Client: The target is a DUF4467 domain-containing protein from Bacillaceae, possibly a single domain of it: MRFKPLVVLILSLSFLSACKDDYEKTKSIQKEKYDSAINQVIELENERLKSENKPEIKRNETGIVVYNKGELIWLLYYVDSKEVTATYQKENNKYVLLPAKEASDKIDEANEEYIENLGKK

The starting antibody Fv, numbered sequentially along each chain, is: VH: EVQLEESGPELVKPGASVKISCKASGYTDEKAPMNWLRQKPGQGLEWIGWVFGDATLFNEKFKDKATLTADTSSSIVYMHLSSLTSDDNAVYFCTRLEKKERRYYWGEGTLLTVSS VL: DILMTQTPLSLPVSLGDQASISCRSSQSSPDEYANEKLEWYLQKPGQSPTLLIYKVSNRKSGVPDRFSGSGSGTDFTLKISRVEAEDLGVYYCFQYVHFTFTFGAGTKLEVK

Structure prediction before any mutation:
Amino acid sequence: MRFKPLVVLILSLSFLSACKDDYEKTKSIQKEKYDSAINQVIELENERLKSENKPEIKRNETGIVVYNKGELIWLLYYVDSKEVTATYQKENNKYVLLPAKEASDKIDEANEEYIENLGKK
Amino acid sequence: EVQLEESGPELVKPGASVKISCKASGYTDEKAPMNWLRQKPGQGLEWIGWVFGDATLFNEKFKDKATLTADTSSSIVYMHLSSLTSDDNAVYFCTRLEKKERRYYWGEGTLLTVSS
Amino acid sequence: DILMTQTPLSLPVSLGDQASISCRSSQSSPDEYANEKLEWYLQKPGQSPTLLIYKVSNRKSGVPDRFSGSGSGTDFTLKISRVEAEDLGVYYCFQYVHFTFTFGAGTKLEVK
């Protein structure tokens, strides 16, 4: 439905819309750009958490940073009030968990592209 | 090279609010959060928070004091400080970390004076 | 929130002396590699801070080898083996953990 040719016609008609509506659309488009990748990484982390008998995490309760146009996705969440991080690297359109040292080194040189829920408590 | 231009000094009365701006200029093809810090006379640096588009994170001490916004089309970020007291007398810096070469770019600082 | 405590706050020295500055965080980071993000900065009068040491012990390019950093867990140290006039100013430790930034209160290195 989104970004179909009919949506383009609607956008031309909405050219007369308020700037605030354009702002909200831009945020929605940026979120949707990485939506599939983020959901895959959340699912992978939940598979790992399940294997460790730990509670599932939810995307809307997880700090997320996408780096380098989707090449790295960093997660921040809490287990028993302790911070936990996990970093996934894109390999052939799939994501693979990085070892903590490698993740730390790569993040040090990576550029933030999209940030979600990082300021939530 | 990146340059950060802050708005000029502010003299305000207790209880007032102020809005300080930081404009980035010069070439960079990478996004980075814009940080805000303050330095009271004769004292150290305190981190206030950062803004990256619509995302923000604050030092807990400043959550009720500061609001950060960004205008990405103009490369300007803003810090709004409310309910000012003499405890807020400081120079306020914007700073940006370019991760390559670990180079911090700093604004020249905005002097805020809250006087009764 | 993590609190960074620097000692001493003022460090008078004679030029040529060794100087040692301590930085202690209020708690150990739960992420083993988060502590590797501890940095040391020098702020000279009228200037912005400049990076000296990153990742606890790595000297930034151009920083003399008389500067050294060490530490782990909650305790970190900056040492200057022979203080020169250009080293005078205020030294800050700085740590960030998962996008949260904390500076120490600073140590003023000054001539006796």

Consultant: All structures and binding outcomes here are computed predictions, and none is measured in an assay.

Client: What does VL Y33→Q + VL H98→N do in the first trial?

Consultant: It is predicted to be neutral, so the starting design remains the baseline. VL Q33 keeps tyrosine's packing on target A100 and K101 and adds S104. VL N98 still hydrogen-bonds to target E83 and lies against W74 and L76, but stops packing on E83 and T85. Smaller polar groups seem tolerable here, at least together.

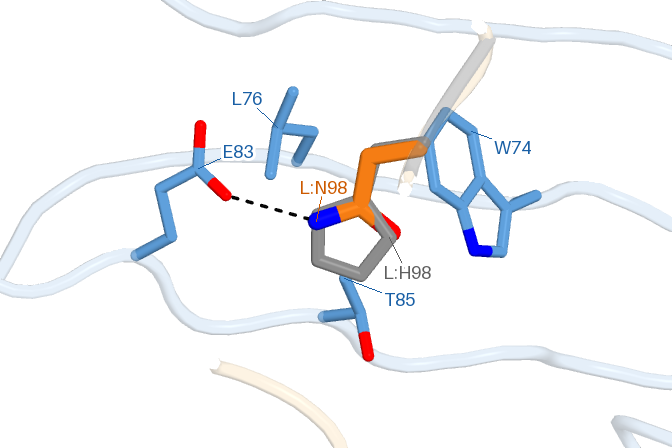
VL H98→N near target W74, L76, E83 and T85, with the old side chain gray, the new one orange and the target's residues blue. Throughout, dashed lines are the polar contacts of just the one model drawn; the text goes by what most predictions agree on, which may be fewer bonds.

Client: And VH K31→Y + VH F52→W?

Consultant: That pair comes out behind in the prediction. Tyrosine cannot make VH K31's salt bridge to target E113 and only grazes T26 and E112. VH W52 keeps phenylalanine's packing on target E112 and I115 but loses E113. Either the missing charge or the larger ring could be responsible.

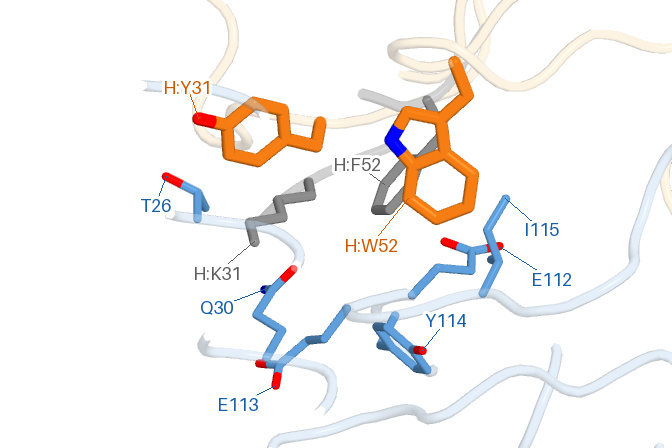
VH K31→Y + VH F52→W with target T26, Q30, E112, E113, Y114 and I115.

Client: What about VH A55→Y?

Consultant: It is inferior by the score. Alanine rests on target I115; tyrosine does too, while reaching K27 and hydrogen-bonding to the I115 backbone. But the pose shifts, and VH E30 and VL H98 lose their packing on target N111 and E83, respectively. Accommodating the ring may cost more than it gains.

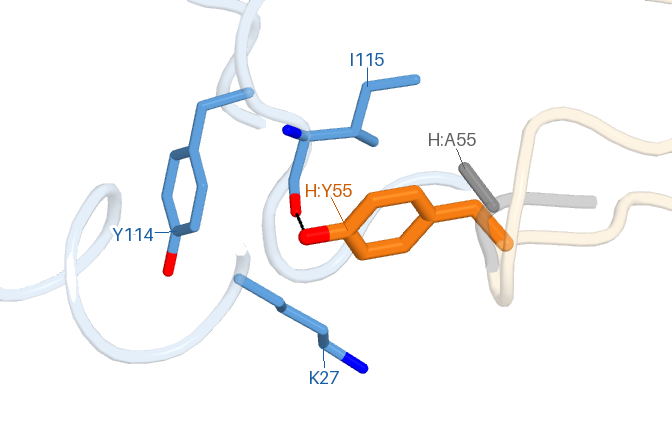
VH A55→Y near target K27, Y114 and I115, with the old binder laid onto the new pose.

Client: How does VH F52→Y fare alone?

Consultant: It is far less likely to bind, by the model, which finds no reliable pose. Phenylalanine lies against target E112, E113 and I115, and tyrosine adds only a hydroxyl. Perhaps this spot has no room for anything beyond the plain ring.

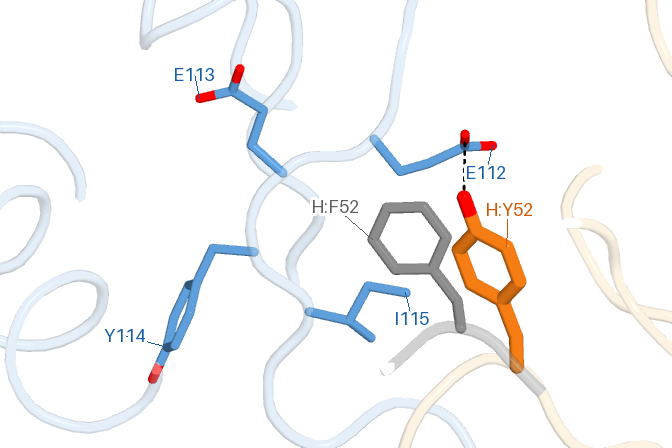
VH F52→Y beside target E112, E113, Y114 and I115.

Client: What happens with VH A55→L + VH R102→K?

Consultant: That is predicted to be strongly deleterious, with no convincing placement on the target. In the baseline, VH A55 touches target I115 and VH R102 has no stable contact. Crowding by leucine would fit the tyrosine result, but this trial cannot separate the swaps.

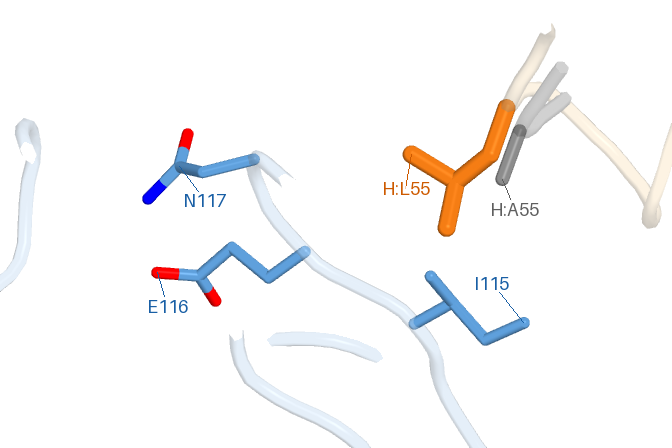
VH A55→L near target I115, E116 and N117, with the variant laid onto the earlier design's pose.

Client: And VL D31→K?

Consultant: It comes out about level in the prediction. Aspartate just brushes target T85, and lysine makes no lasting contact, so the charge here probably matters little. VL H98 stops packing on target E83, and the baseline stays.

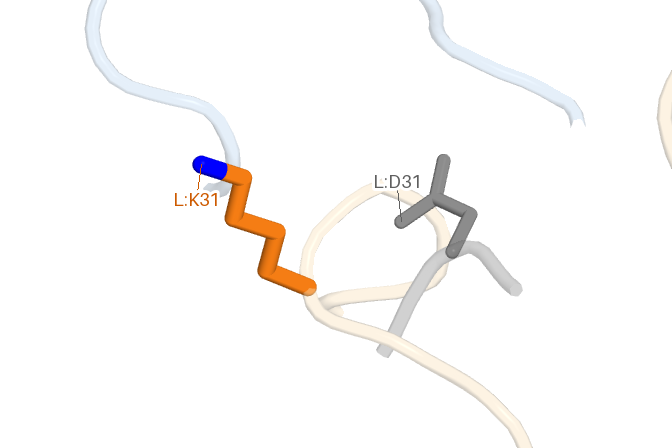
VL D31→K with the old binder laid onto the new pose and no target residue near enough to draw.

Client: What does VL Y96→D give?

Consultant: It is predicted to be beneficial and becomes the baseline. Neither side chain at this CDR-L3 position steadily touches the target. Salt bridges even disappear, from VH D54 to target K27 and from VL K55 to target D108. The contacts do not explain the gain; an effect on loop shape is one possibility.

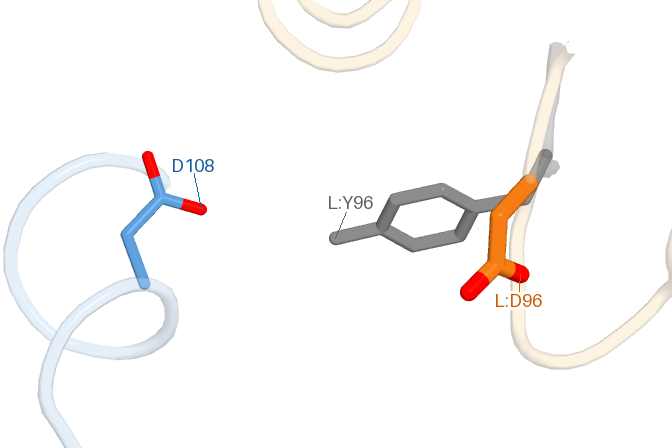
VL Y96→D with target D108.

Client: On that baseline, what about VH D29→S + VL D31→N?

Consultant: The pair is inferior by the score and is dropped. Both swaps remove a negative charge from a position with no stable target contact before or after. The variant gains a salt bridge between VL E36 and target K101, so the contacts leave the decline unexplained.

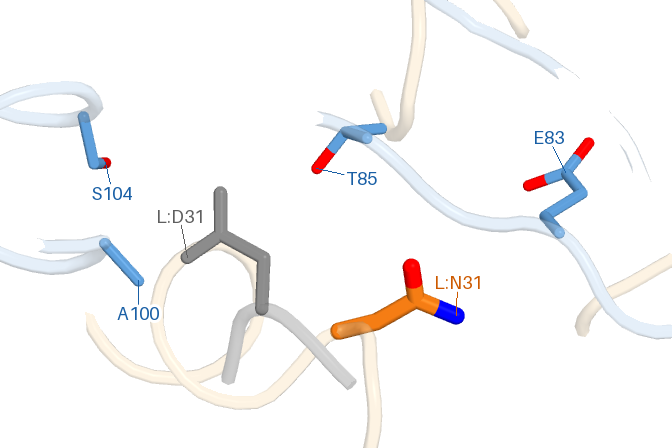
VL D31→N with target E83, T85, A100 and S104.

Client: And VL A34→E?

Consultant: It is predicted to be neutral and is not kept. Neither residue holds on to the target. The pose shifts and restores the salt bridges from VH D54 to target K27 and VL K55 to target D108, again suggesting that these do not decide the outcome.

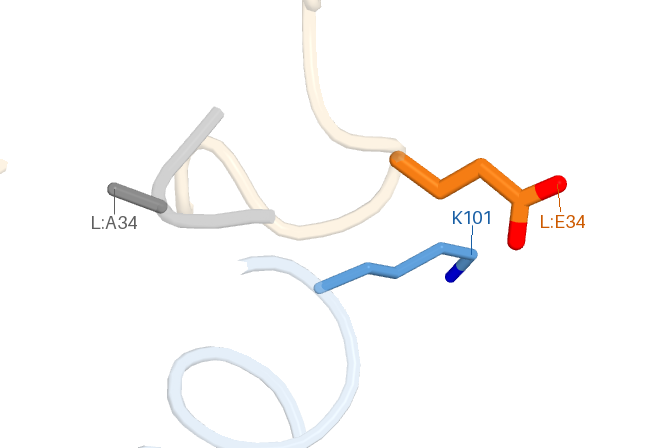
VL A34→E near target K101, with the old binder laid onto the new pose.

Client: How does VH K99→I do?

Consultant: It falls far behind in the prediction, and no trustworthy pose emerges. This CDR-H3 lysine forms a salt bridge with target E112 and a hydrogen bond to the A110 backbone. Its long arm and positive tip suit that acidic loop just past a helix, whereas short, nonpolar isoleucine can make neither bond.

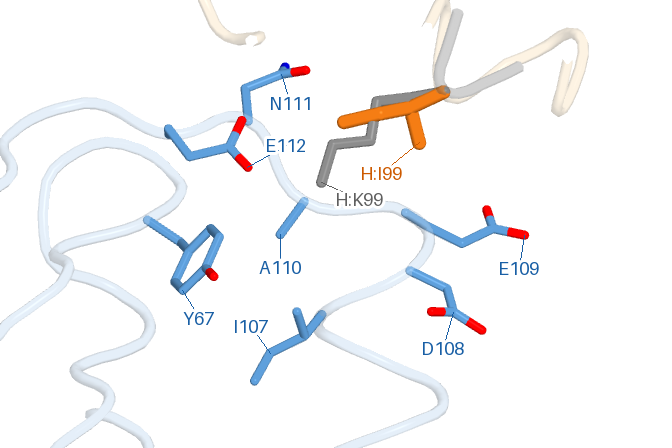
VH K99→I with target Y67 and I107 through E112, the variant laid onto the earlier design's pose.

Client: What about VL F99→W?

Consultant: By the model, it is much less likely to bind. Phenylalanine sits on a largely hydrophobic patch of target V65, W74 and L118, alongside E112. Tryptophan keeps all of these and adds I115, so lost contacts are not the explanation. The larger ring may simply fit less well.

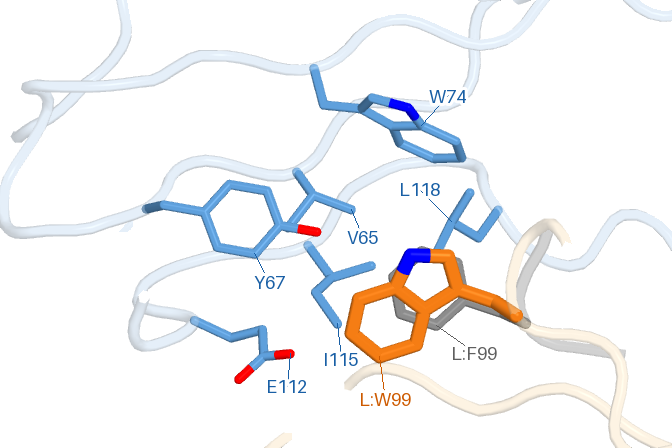
VL F99→W among target V65, Y67, W74, E112, I115 and L118, with the old binder laid onto the new pose.

Client: And VH Y104→R + VL T100→R?

Consultant: This pair is superior by the score and joins VL Y96→D in the baseline. Neither position steadily contacts the target, before or after. Elsewhere, VH R102 gains a salt bridge to target D108, VL E36 gains one to target K101, and VL K37 hydrogen-bonds to the target S104 backbone. The arginines may help arrange the loops against this helix, though neither can be credited alone.

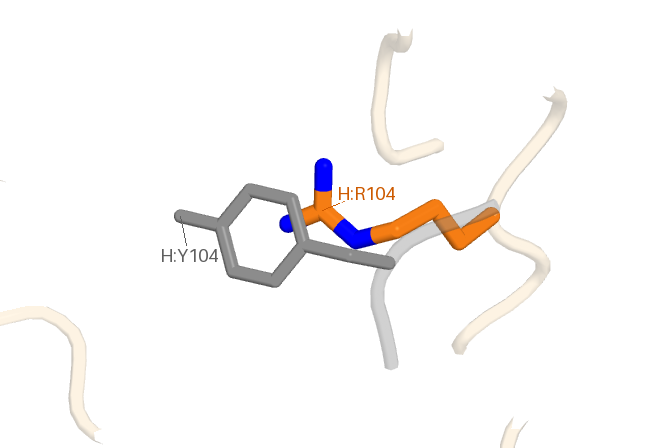
VH Y104→R, with no target residue near enough to draw.

Client: What does VH D54→G do?

Consultant: It is predicted to be neutral, and the baseline stands. Aspartate's early contacts with target Y23 and K27 are already gone, so glycine probably has little to lose. VH K31 gains packing on target E113 and VH K99 on target D108, without evident benefit.

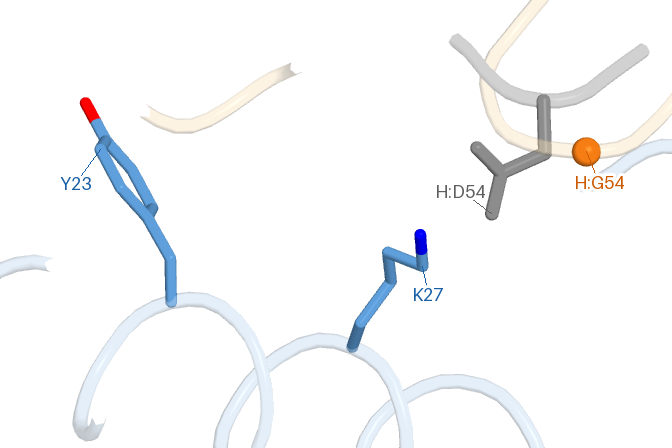
VH D54→G near target Y23 and K27.

Client: How about VH L57→I + VL E36→N?

Consultant: That is markedly inferior by the score. VH I57 keeps leucine's contact with target G119 and adds L118, but neutral VL N36 loses the salt bridge to target K101. The neighboring VL K37 loses its hydrogen bonds to target S104, and VH K31 its bridge to target E113. A loosened polar network is a plausible cause, though either swap could be behind it.

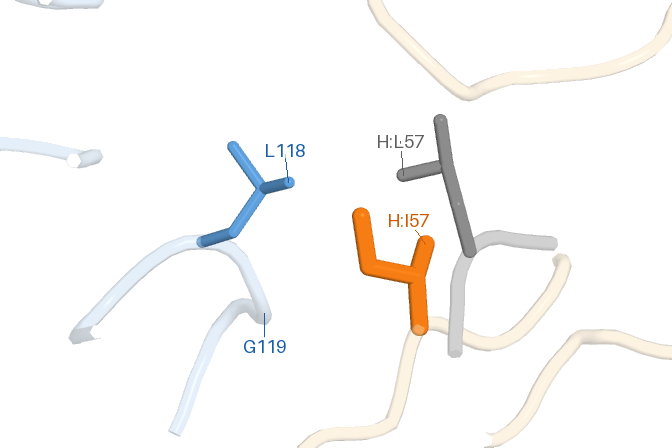
VH L57→I beside target L118 and G119.

Client: And VL H98→G?

Consultant: It is predicted to be deleterious. Histidine packs on target W74 and T85 and hydrogen-bonds to E83, while glycine makes no stable contact. Asparagine, tolerated in the earlier pair, kept W74 and the hydrogen bond, so this position seems to need a side chain that does both jobs.

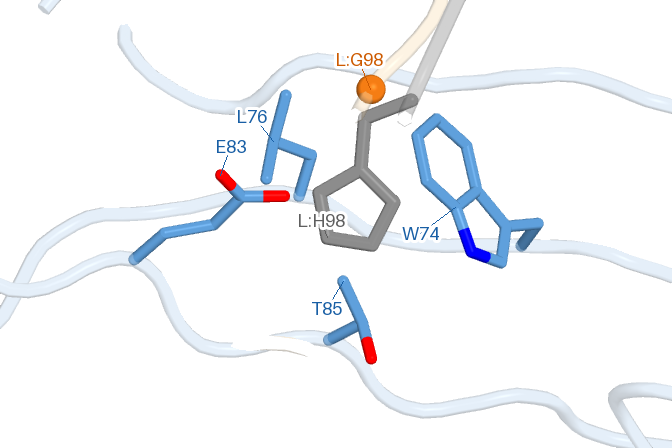
VL H98→G near target W74, L76, E83 and T85.

Client: Which design is best overall?

Consultant: The one carrying VL Y96→D + VH Y104→R + VL T100→R. It comes out far ahead of the start, with a confidently predicted interface: VH: EVQLEESGPELVKPGASVKISCKASGYTDEKAPMNWLRQKPGQGLEWIGWVFGDATLFNEKFKDKATLTADTSSSIVYMHLSSLTSDDNAVYFCTRLEKKERRRYWGEGTLLTVSS VL: DILMTQTPLSLPVSLGDQASISCRSSQSSPDEYANEKLEWYLQKPGQSPTLLIYKVSNRKSGVPDRFSGSGSGTDFTLKISRVEAEDLGVYYCFQDVHFRFTFGAGTKLEVK

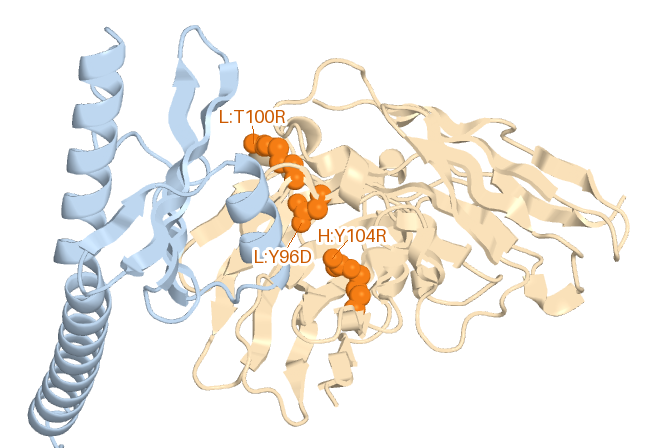
The whole final complex, with the target pale blue, the binder pale orange and side chains that differ from the start as orange spheres.

Client: So what does this target want from a binder?

Consultant: The predictions favor phenylalanine at VL 99 against target V65, W74 and L118, and at VH 52 against target E112, E113 and I115, with a small alanine nearby at VH 55. They favor lysine at VH 99 for target E112 and the neighboring backbone, and a polar side chain at VL 98 that reaches target W74 and E83.

Less directly, they support charge pairing from VH K31 to target E113, VL E36 to target K101 and VH R102 to target D108. The gains come from charged residues at VL 96, VL 100 and VH 104, the latter two tried only together, and none steadily touches the target. The predictions argue against enlarging the phenylalanines or VH A55, making VH K99 nonpolar, or stripping VL H98 to glycine, and extra contacts alone do not signal a better design.